Biochemist: The target is the molybdopterin synthase sulfur carrier subunit from Chloroflexota.

Target sequence: MKVDFYATFRQIVGTKTVDFPLPQGSTLRQLIAEILRCYPQLRQELLDKNGELDRHVHVFINGRNAPFLENGLETILSLQDTVSLLPAVGGGKEPPSKFEVGYN

Starting minibinder sequence: DLLYEILDALEKLLEAYEKSGNPQIKLQAEDLKDIIRKFKGLPLSDEPKKDLIKVALEFVVYFFGSFDKVADYLRKELGKSDEFINEMRKFAQ

The two are predicted to dock like this:
Amino acid sequence: MKVDFYATFRQIVGTKTVDFPLPQGSTLRQLIAEILRCYPQLRQELLDKNGELDRHVHVFINGRNAPFLENGLETILSLQDTVSLLPAVGGGKEPPSKFEVGYN
Amino acid sequence: DLLYEILDALEKLLEAYEKSGNPQIKLQAEDLKDIIRKFKGLPLSDEPKKDLIKVALEFVVYFFGSFDKVADYLRKELGKSDEFINEMRKFAQ
């Protein structure tokens, strides 16, 4: 499973792309667990205080952003998927609402 | 395709700011351009394109300081119409 690390994540990992040995049909949760096994320094960057994926981290799976996926962390990955991790803008500062133009 | 036009404009906005930004913002702009180029190479439906636009515009607005400053750049440097700018504004928060 190929994972692309961007911005401060790339600086922590030391390279842009890492191939993690996960079987076909692994979940995004299992991928994050393997990433954190290899790079424990990313824990406070990827997870909130409750151990859930930080809602400001962007996780793209072949152009689909994980927060908008029906199954979230239980999303099933394929070996040809490319996962991209991008931290929140401004180094963790809460961004404006992700609601579309015209929301109340 | 309007969504691809918006993505192209976002890429150009990142290039312009990248040349004048500080080193950390330069790195973020370079990486975001790479994400845009990568996804433009995929056969995407409209929803993934809209998701990417929202994220990229969030970064661009942060880099420029406001959407109004982004709009000024789009008009003056990229020659975009008010109609295009208004369509792009719909993706800003």
């Amino acid at each position: 499973m190929k994972v692309d690390f961007y911005a401060t994540f790339r600086q922590i990992v030391g390279t842009k792309t890492v191939d993690f040995p996960l079987p076909q049909g692994s979940t995004l949760r299992q991928l994050i667990a393997e990433i954190l096994r290899c790079y424990p320094q990313l824990r406070q960057e990827l997870l909130d205080k409750n151990g859930e994926l930080d809602r400001h981290v962007h996780v793209f799976i072949n152009g689909r952003n994980a927060p908008f996926l029906e199954n979230g962390l239980e999303t099933i990955l394929s070996l040809q998927d490319t996962v991209s991790l991008l931290p929140a803008v401004g180094g963790g500062k809460e961004p404006p609402s992700k609601f579309e133009v015209g929301y109340n | 395709d309007l969504l691809y036009e918006i993505l192209d404009a976002l890429e150009k906005l990142l290039e312009a700011y990248e040349k004048s930004g500080n080193p950390q913002i330069k790195l973020q702009a370079e990486d975001l351009k790479d994400i845009i180029r990568k996804f433009k190479g995929l056969p995407l439906s409209d929803e993934p394109k809209k998701d990417l636009i929202k994220v990229a515009l969030e970064f661009v607005v942060y880099f420029f300081g406001s959407f109004d400053k982004v709009a000024d750049y789009l008009r003056k440097e990229l020659g975009k119409s008010d109609e295009f700018i208004n369509e792009m504004r719909k993706f800003a928060q």

All structures and binding outcomes here come from computation rather than measurement.

What happens with K to E at position 38 of the binder, plus Q to N at position 93?

Structural biologist: Binder K38, on helix 2, forms a salt bridge with target D4, while Q93 has no stable contact. The variant is about as likely to bind as the start, by the model, so the start remains the working design. E38 only grazes target Y6, the pose shifts, and binder D34 loses its bonds to target Y6 and K16. The contacts don't explain why these losses cost so little.

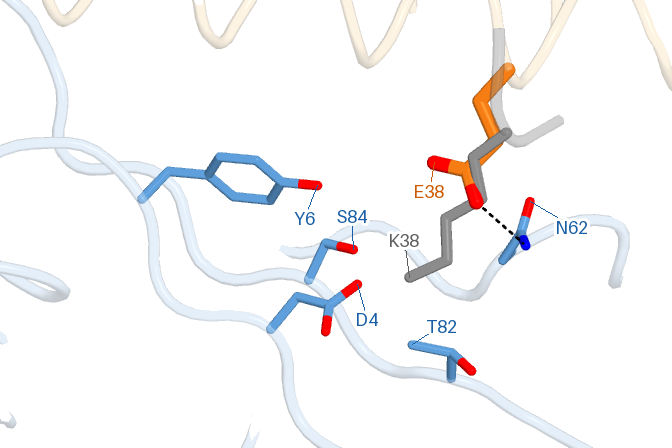
K to E at position 38, with the old side chain gray, the new one orange, and target residues including D4 and Y6 blue. Throughout, dashed lines are the polar contacts of just the one model drawn; the text goes by what most predictions agree on, which may be fewer bonds.

Biochemist: And F to V at position 59?

Structural biologist: Binder F59, on helix 3, rests against target L86 and V89. The edit is computed to be neutral and is not kept. Valine still reaches V89 in a shifted pose, suggesting that the large ring is dispensable.

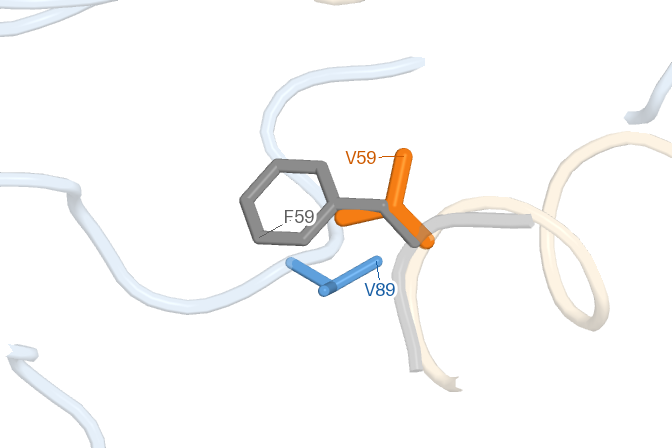
F to V at position 59 beside target V89, with the old binder laid onto the new pose.

Biochemist: What about I to L at position 35 with D to Y at position 51?

Structural biologist: Binder I35 touches target Y6 and L86, and binder D51 touches target F68. This variant is more likely to bind, by the model, and becomes the working design. The pose shifts, placing L35 against target Y6 and F60, while Y51 hydrogen-bonds to target H58 and lies against H58, F60 and F68. That aromatic patch probably suits tyrosine better than a carboxylate, though either edit could supply the gain.

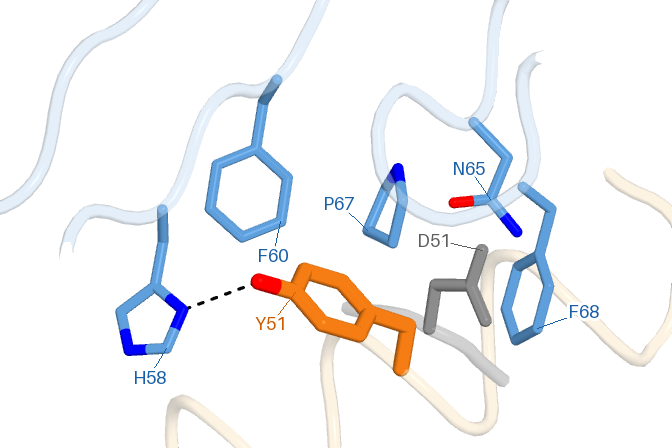
D to Y at position 51, with target H58, F60 and F68.

Biochemist: How about L to E at position 27 with D to I at position 31?

Structural biologist: Binder L27 brushes target R10 and Q11. Binder D31 contacts target Y6, hydrogen-bonds to the A7 backbone and forms a salt bridge with R10. The pair is computed to be strongly unfavorable and is dropped. No reliable pose emerges. Isoleucine cannot make aspartate's polar bonds, a plausible cause, but E27 may contribute.

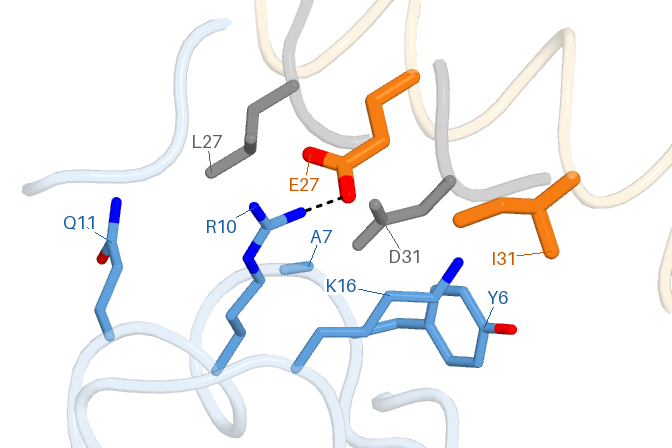
D to I at position 31 and L to E at position 27, with target Y6, A7, R10 and Q11.

Biochemist: What does V to I at position 55 do?

Structural biologist: Binder V55 sits against target H58 and F60. The computed chance of binding hardly changes, so valine stays. Isoleucine meets the same residues, and its extra carbon apparently adds little.

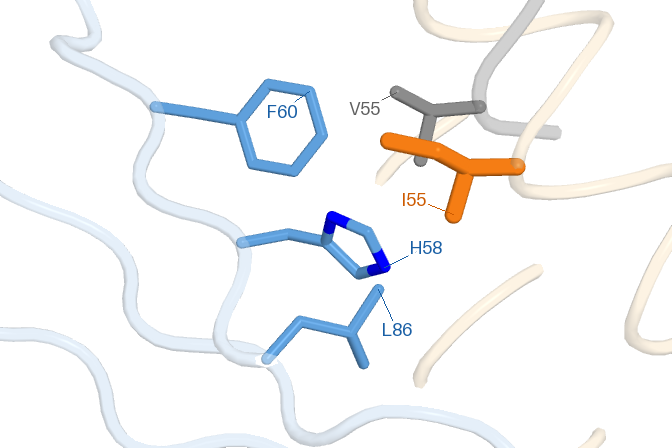
V to I at position 55, with target H58, F60 and L86.

Biochemist: And Q to Y at position 28?

Structural biologist: Binder Q28, on helix 2, touches target A7. The edit is computed to be favorable and joins the working design. Tyrosine keeps A7 and reaches target P87, probably because its ring offers a broad surface to these nonpolar residues. Elsewhere, binder Y62 gains target P95, and binder F59 loses target L86.

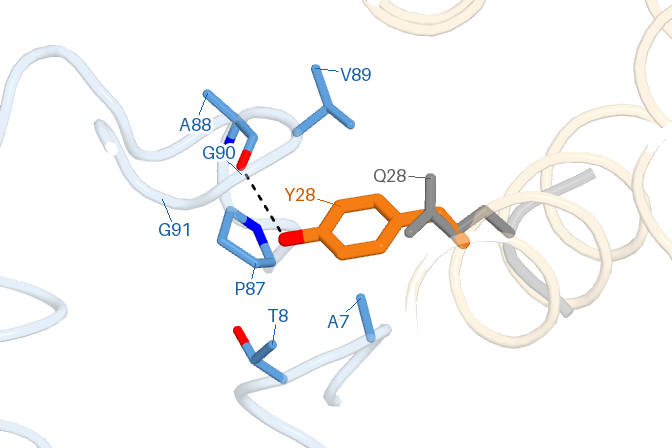
Q to Y at position 28, with target A7, P87, A88 and V89.

Biochemist: What about F to A at position 59?

Structural biologist: Binder F59 now touches only target V89. With alanine, the design is far more likely to bind, by the model, and the edit is carried forward. A59 still meets V89, while binder Y28 gains contact with target L86 and hydrogen bonds to the P87 and V89 backbone. The small side chain seems to let Y28 settle against that loop. The neutral result for valine comes from a design without Y28.

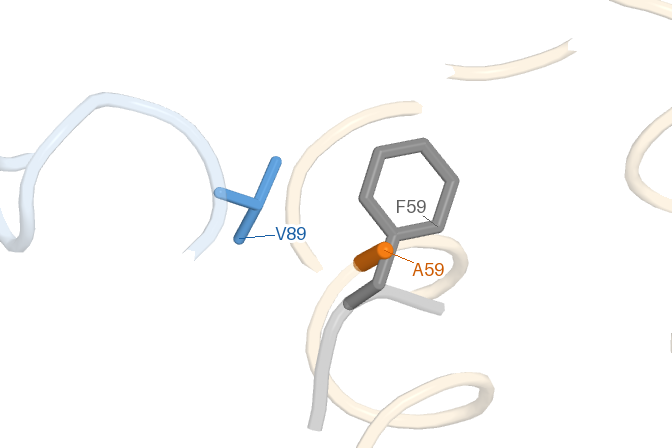
F to A at position 59, with target V89.

Biochemist: How does Y to M at position 17 fare with A to V at position 59?

Structural biologist: Binder Y17, on helix 1, lies along target F99, E100 and V101, and binder A59 meets target V89. Together the edits are computed to be very unfavorable, and neither stays. M17 retains only F99. V59 still touches V89, but binder Y28 loses target L86, A88 and its hydrogen bond to P87. Both reduced packing at 17 and crowding at 59 could matter.

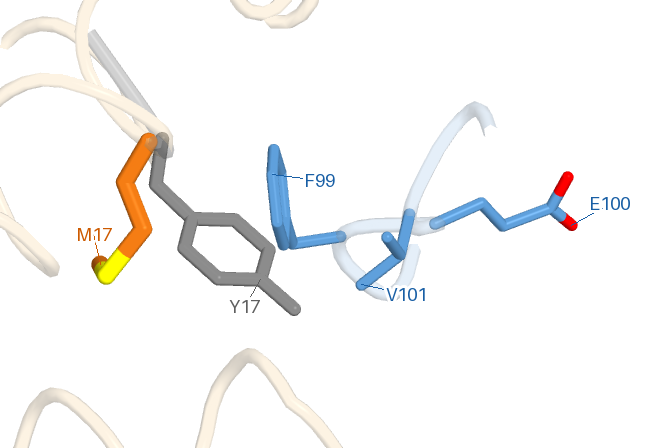
Y to M at position 17, with target F99, E100 and V101.

Biochemist: And K to N at position 19 with F to D at position 63?

Structural biologist: Binder K19, in a loop, makes no lasting contact, whereas binder F63 leans on target V89. By the model, this variant is much less likely to bind, so it is set aside. Neither new residue holds a target contact. Swapping a hydrophobic ring for a charge beside V89 is the likelier cause, though it is not tested alone.

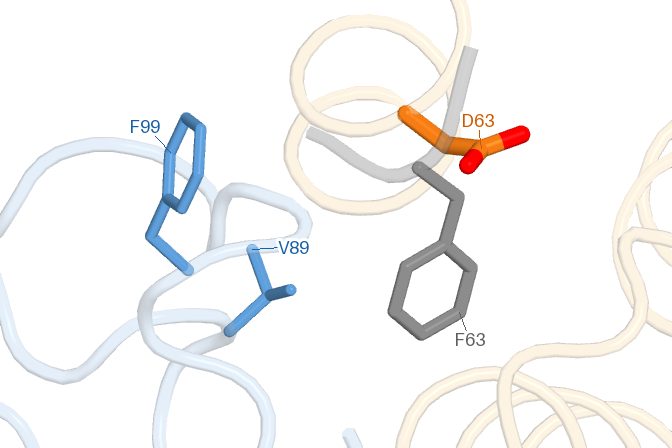
F to D at position 63, with target V89 and F99.

Biochemist: What comes of L to K at position 35?

Structural biologist: Binder L35 nestles against target Y6 and F60. Lysine is computed to be highly unfavorable, so leucine stays. K35 touches both rings and adds hydrogen bonds to target N62 and S84, but binder K38 loses its salt bridge to target D4. The new bonds probably cannot repay the cost of stripping water from a charge between aromatic residues.

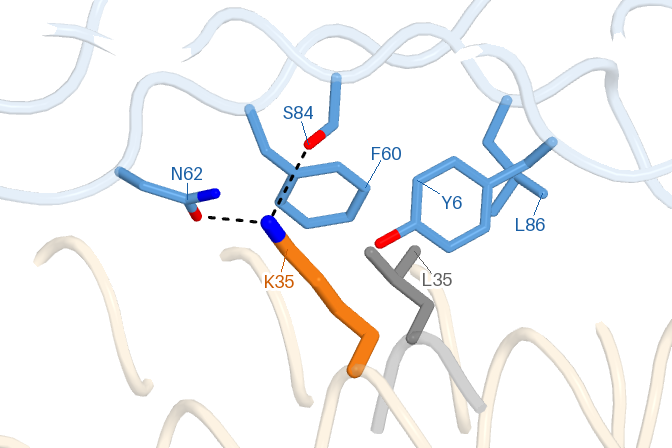
L to K at position 35, with target Y6, F60, N62 and S84.

Biochemist: What about D to V at position 31 with Y to L at position 51?

Structural biologist: Binder D31 engages target Y6, A7 and R10, while binder Y51 hydrogen-bonds to target H58 and touches F60. The result is far less likely to bind, by the model, and is discarded. It cannot be placed on the target with confidence. Both edits remove hydrogen-bonding groups, so either could be responsible.

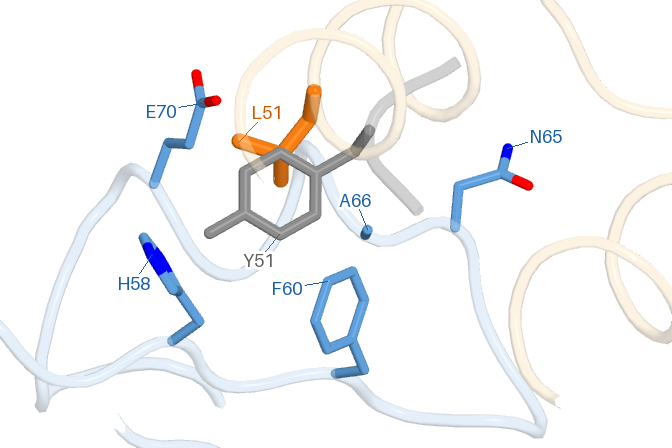
Y to L at position 51, with target H58 and F60.

Biochemist: And Y to L at position 28?

Structural biologist: Binder Y28 contacts target A7 and the stretch from L86 to V89, hydrogen-bonding to the P87 and V89 backbone. The edit is computed to be strongly unfavorable and is not adopted. Leucine reaches only L86 and V89, and binder F63 loses target V89. Hydrophobicity alone apparently cannot replace the ring and its hydroxyl.

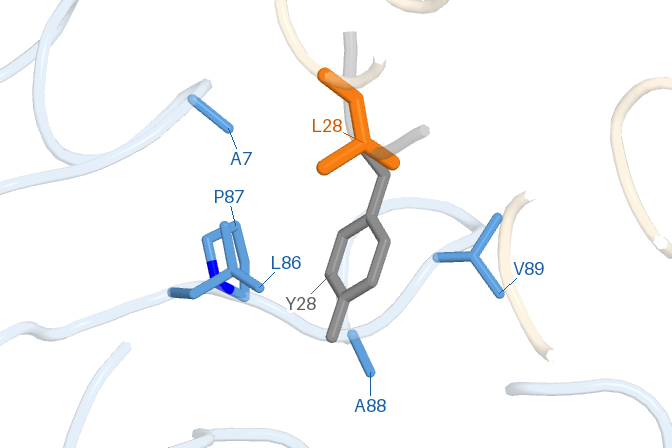
Y to L at position 28, with target A7, L86, P87 and V89.

Biochemist: How about L to Y at position 27 with F to A at position 39?

Structural biologist: Binder L27 now rests on target A7 and Q11, and binder F39 on target F60. The pair leaves the design much less likely to bind, by the model, and is dropped. Y27 keeps leucine's partners and adds packing and a hydrogen bond with target R10, but A39 has no steady partner. Uncovering F60 may outweigh those additions, although the edits are not separated.

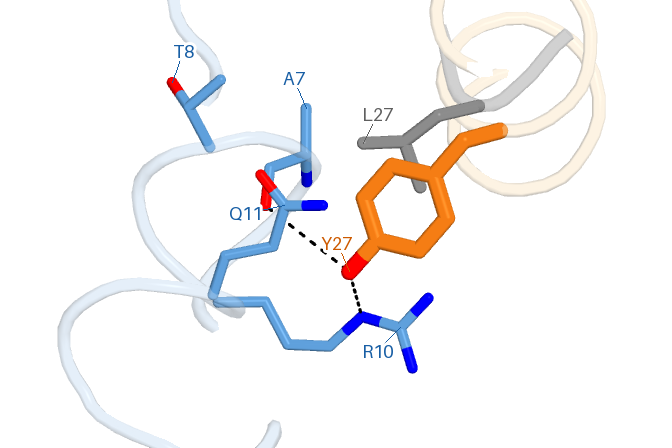
L to Y at position 27, with target A7, R10 and Q11.

Biochemist: What happens with N to R at position 22 and A to I at position 59?

Structural biologist: Binder N22, in a loop, skims target F99, and binder A59 touches target V89. This combination is computed to be very unfavorable, leaving the working design unchanged. R22 finds no stable contact, I59 keeps V89, and binder Y51 loses its hydrogen bond to target H58. Bulk at 59 may again disturb the fit, though arginine could share the blame.

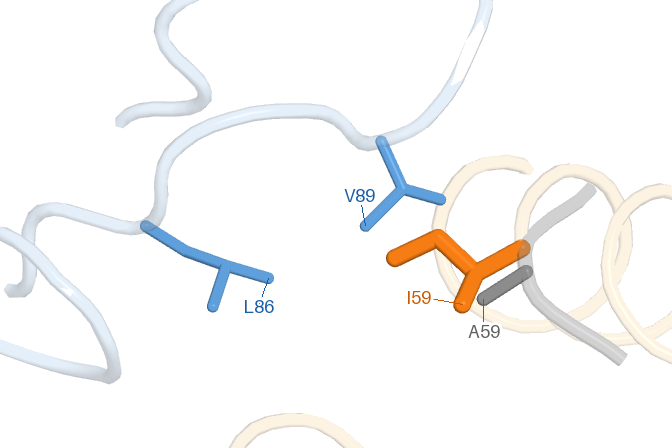
A to I at position 59, with target L86 and V89.

Biochemist: And Y to W at position 28?

Structural biologist: Binder Y28 spans target A7 and L86 through V89, bonding to the loop's backbone. With tryptophan, the design is far less likely to bind, by the model, so tyrosine remains. W28 touches the same residues but lacks the hydrogen bonds to P87 and V89. Taken with leucine, this points to tyrosine's hydroxyl as the important feature.

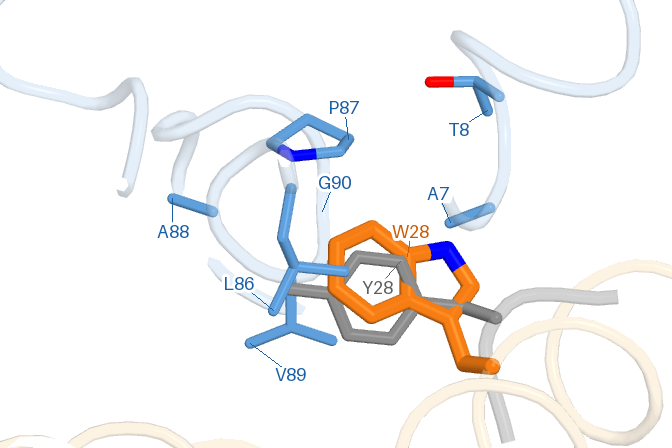
Y to W at position 28, with target A7, L86, P87, A88 and V89.

Biochemist: What does Y to H at position 51 do?

Structural biologist: Binder Y51 hydrogen-bonds to target H58 and lies against F60. The edit is computed to be roughly neutral and is not kept. Histidine preserves the F60 contact without the hydrogen bond, suggesting that ring packing matters more here.

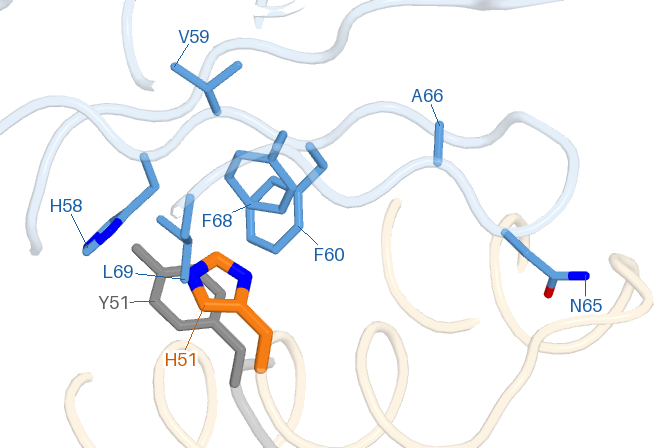
Y to H at position 51, with target H58, F60 and F68.

Biochemist: What about F to Y at position 39 with P to E at position 48?

Structural biologist: Binder F39 contacts target F60, and binder P48 just grazes target R64. The variant is about equally likely to bind, by the model, so the working design stands. Y39 keeps F60 and hydrogen-bonds to target S84 and the backbone of F60 and N62. E48 bonds to the backbone of target R64 and N65, while binder E58 replaces Y51 in bonding to target H58. The added bonds may merely replace bonds to water.

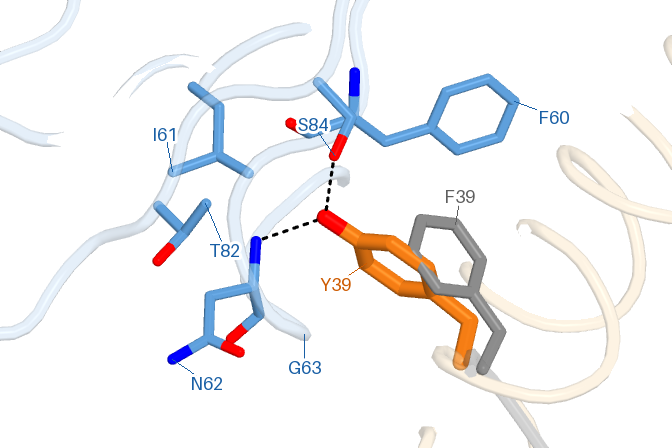
F to Y at position 39, with target F60, N62 and S84.

Biochemist: And D to I at position 31 with F to T at position 39?

Structural biologist: Binder D31 touches target Y6, bonds to the A7 backbone and pairs with the charge of R10, while binder F39 lies against target F60. These edits are computed to be strongly unfavorable, and neither is kept. The model finds no dependable placement for the binder. Every variant that replaces D31 loses its pose, suggesting that aspartate's polar bonds anchor the interface, though each carries a second edit and losing the ring at 39 may also count.

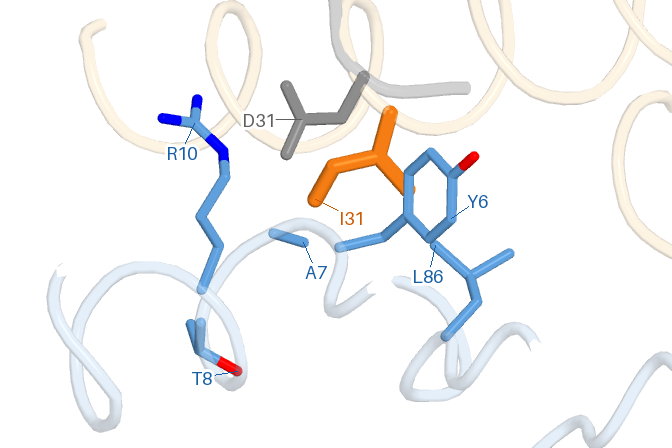
D to I at position 31 beside target Y6, A7 and R10, with the variant laid onto the earlier design's pose.

Biochemist: Which design ranks best overall?

Structural biologist: The one combining I to L at position 35, D to Y at position 51, Q to Y at position 28 and F to A at position 59. It is far more likely to bind than the start, by the model, and its interface is predicted with confidence.

Its sequence: DLLYEILDALEKLLEAYEKSGNPQIKLYAEDLKDLIRKFKGLPLSDEPKKYLIKVALEAVVYFFGSFDKVADYLRKELGKSDEFINEMRKFAQ

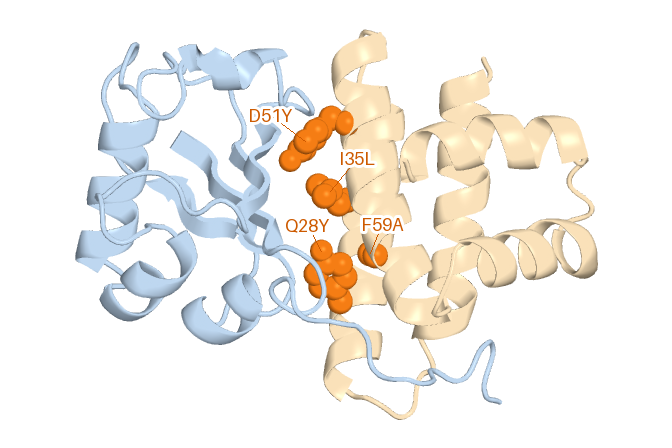
The whole final complex, with the target pale blue, the binder pale orange and side chains that differ from the start as orange spheres.

Biochemist: So what does this target want from a binder?

Structural biologist: The predictions favor tyrosine at binder position 28, bonding to the backbone of target P87 and V89, with alanine at 59 apparently giving it room. They also favor aspartate at 31, facing target A7 and R10, although that evidence comes from paired edits.

Around target Y6, H58 and F60, they favor nonpolar or ring-shaped binder side chains: leucine at 35, phenylalanine or tyrosine at 39, tyrosine or histidine at 51, and valine or isoleucine at 55. Binder aromatics Y17, Y62 and F63 cover target V89 and the tail around F99.

The edits to avoid are leucine or tryptophan at 28 and lysine at 35. Paired edits also argue against a nonpolar residue at 31, bulk at 59 once Y28 is present, and losing the rings at 17, 39 or 63. Extra hydrogen bonds alone do not assure better predicted binding.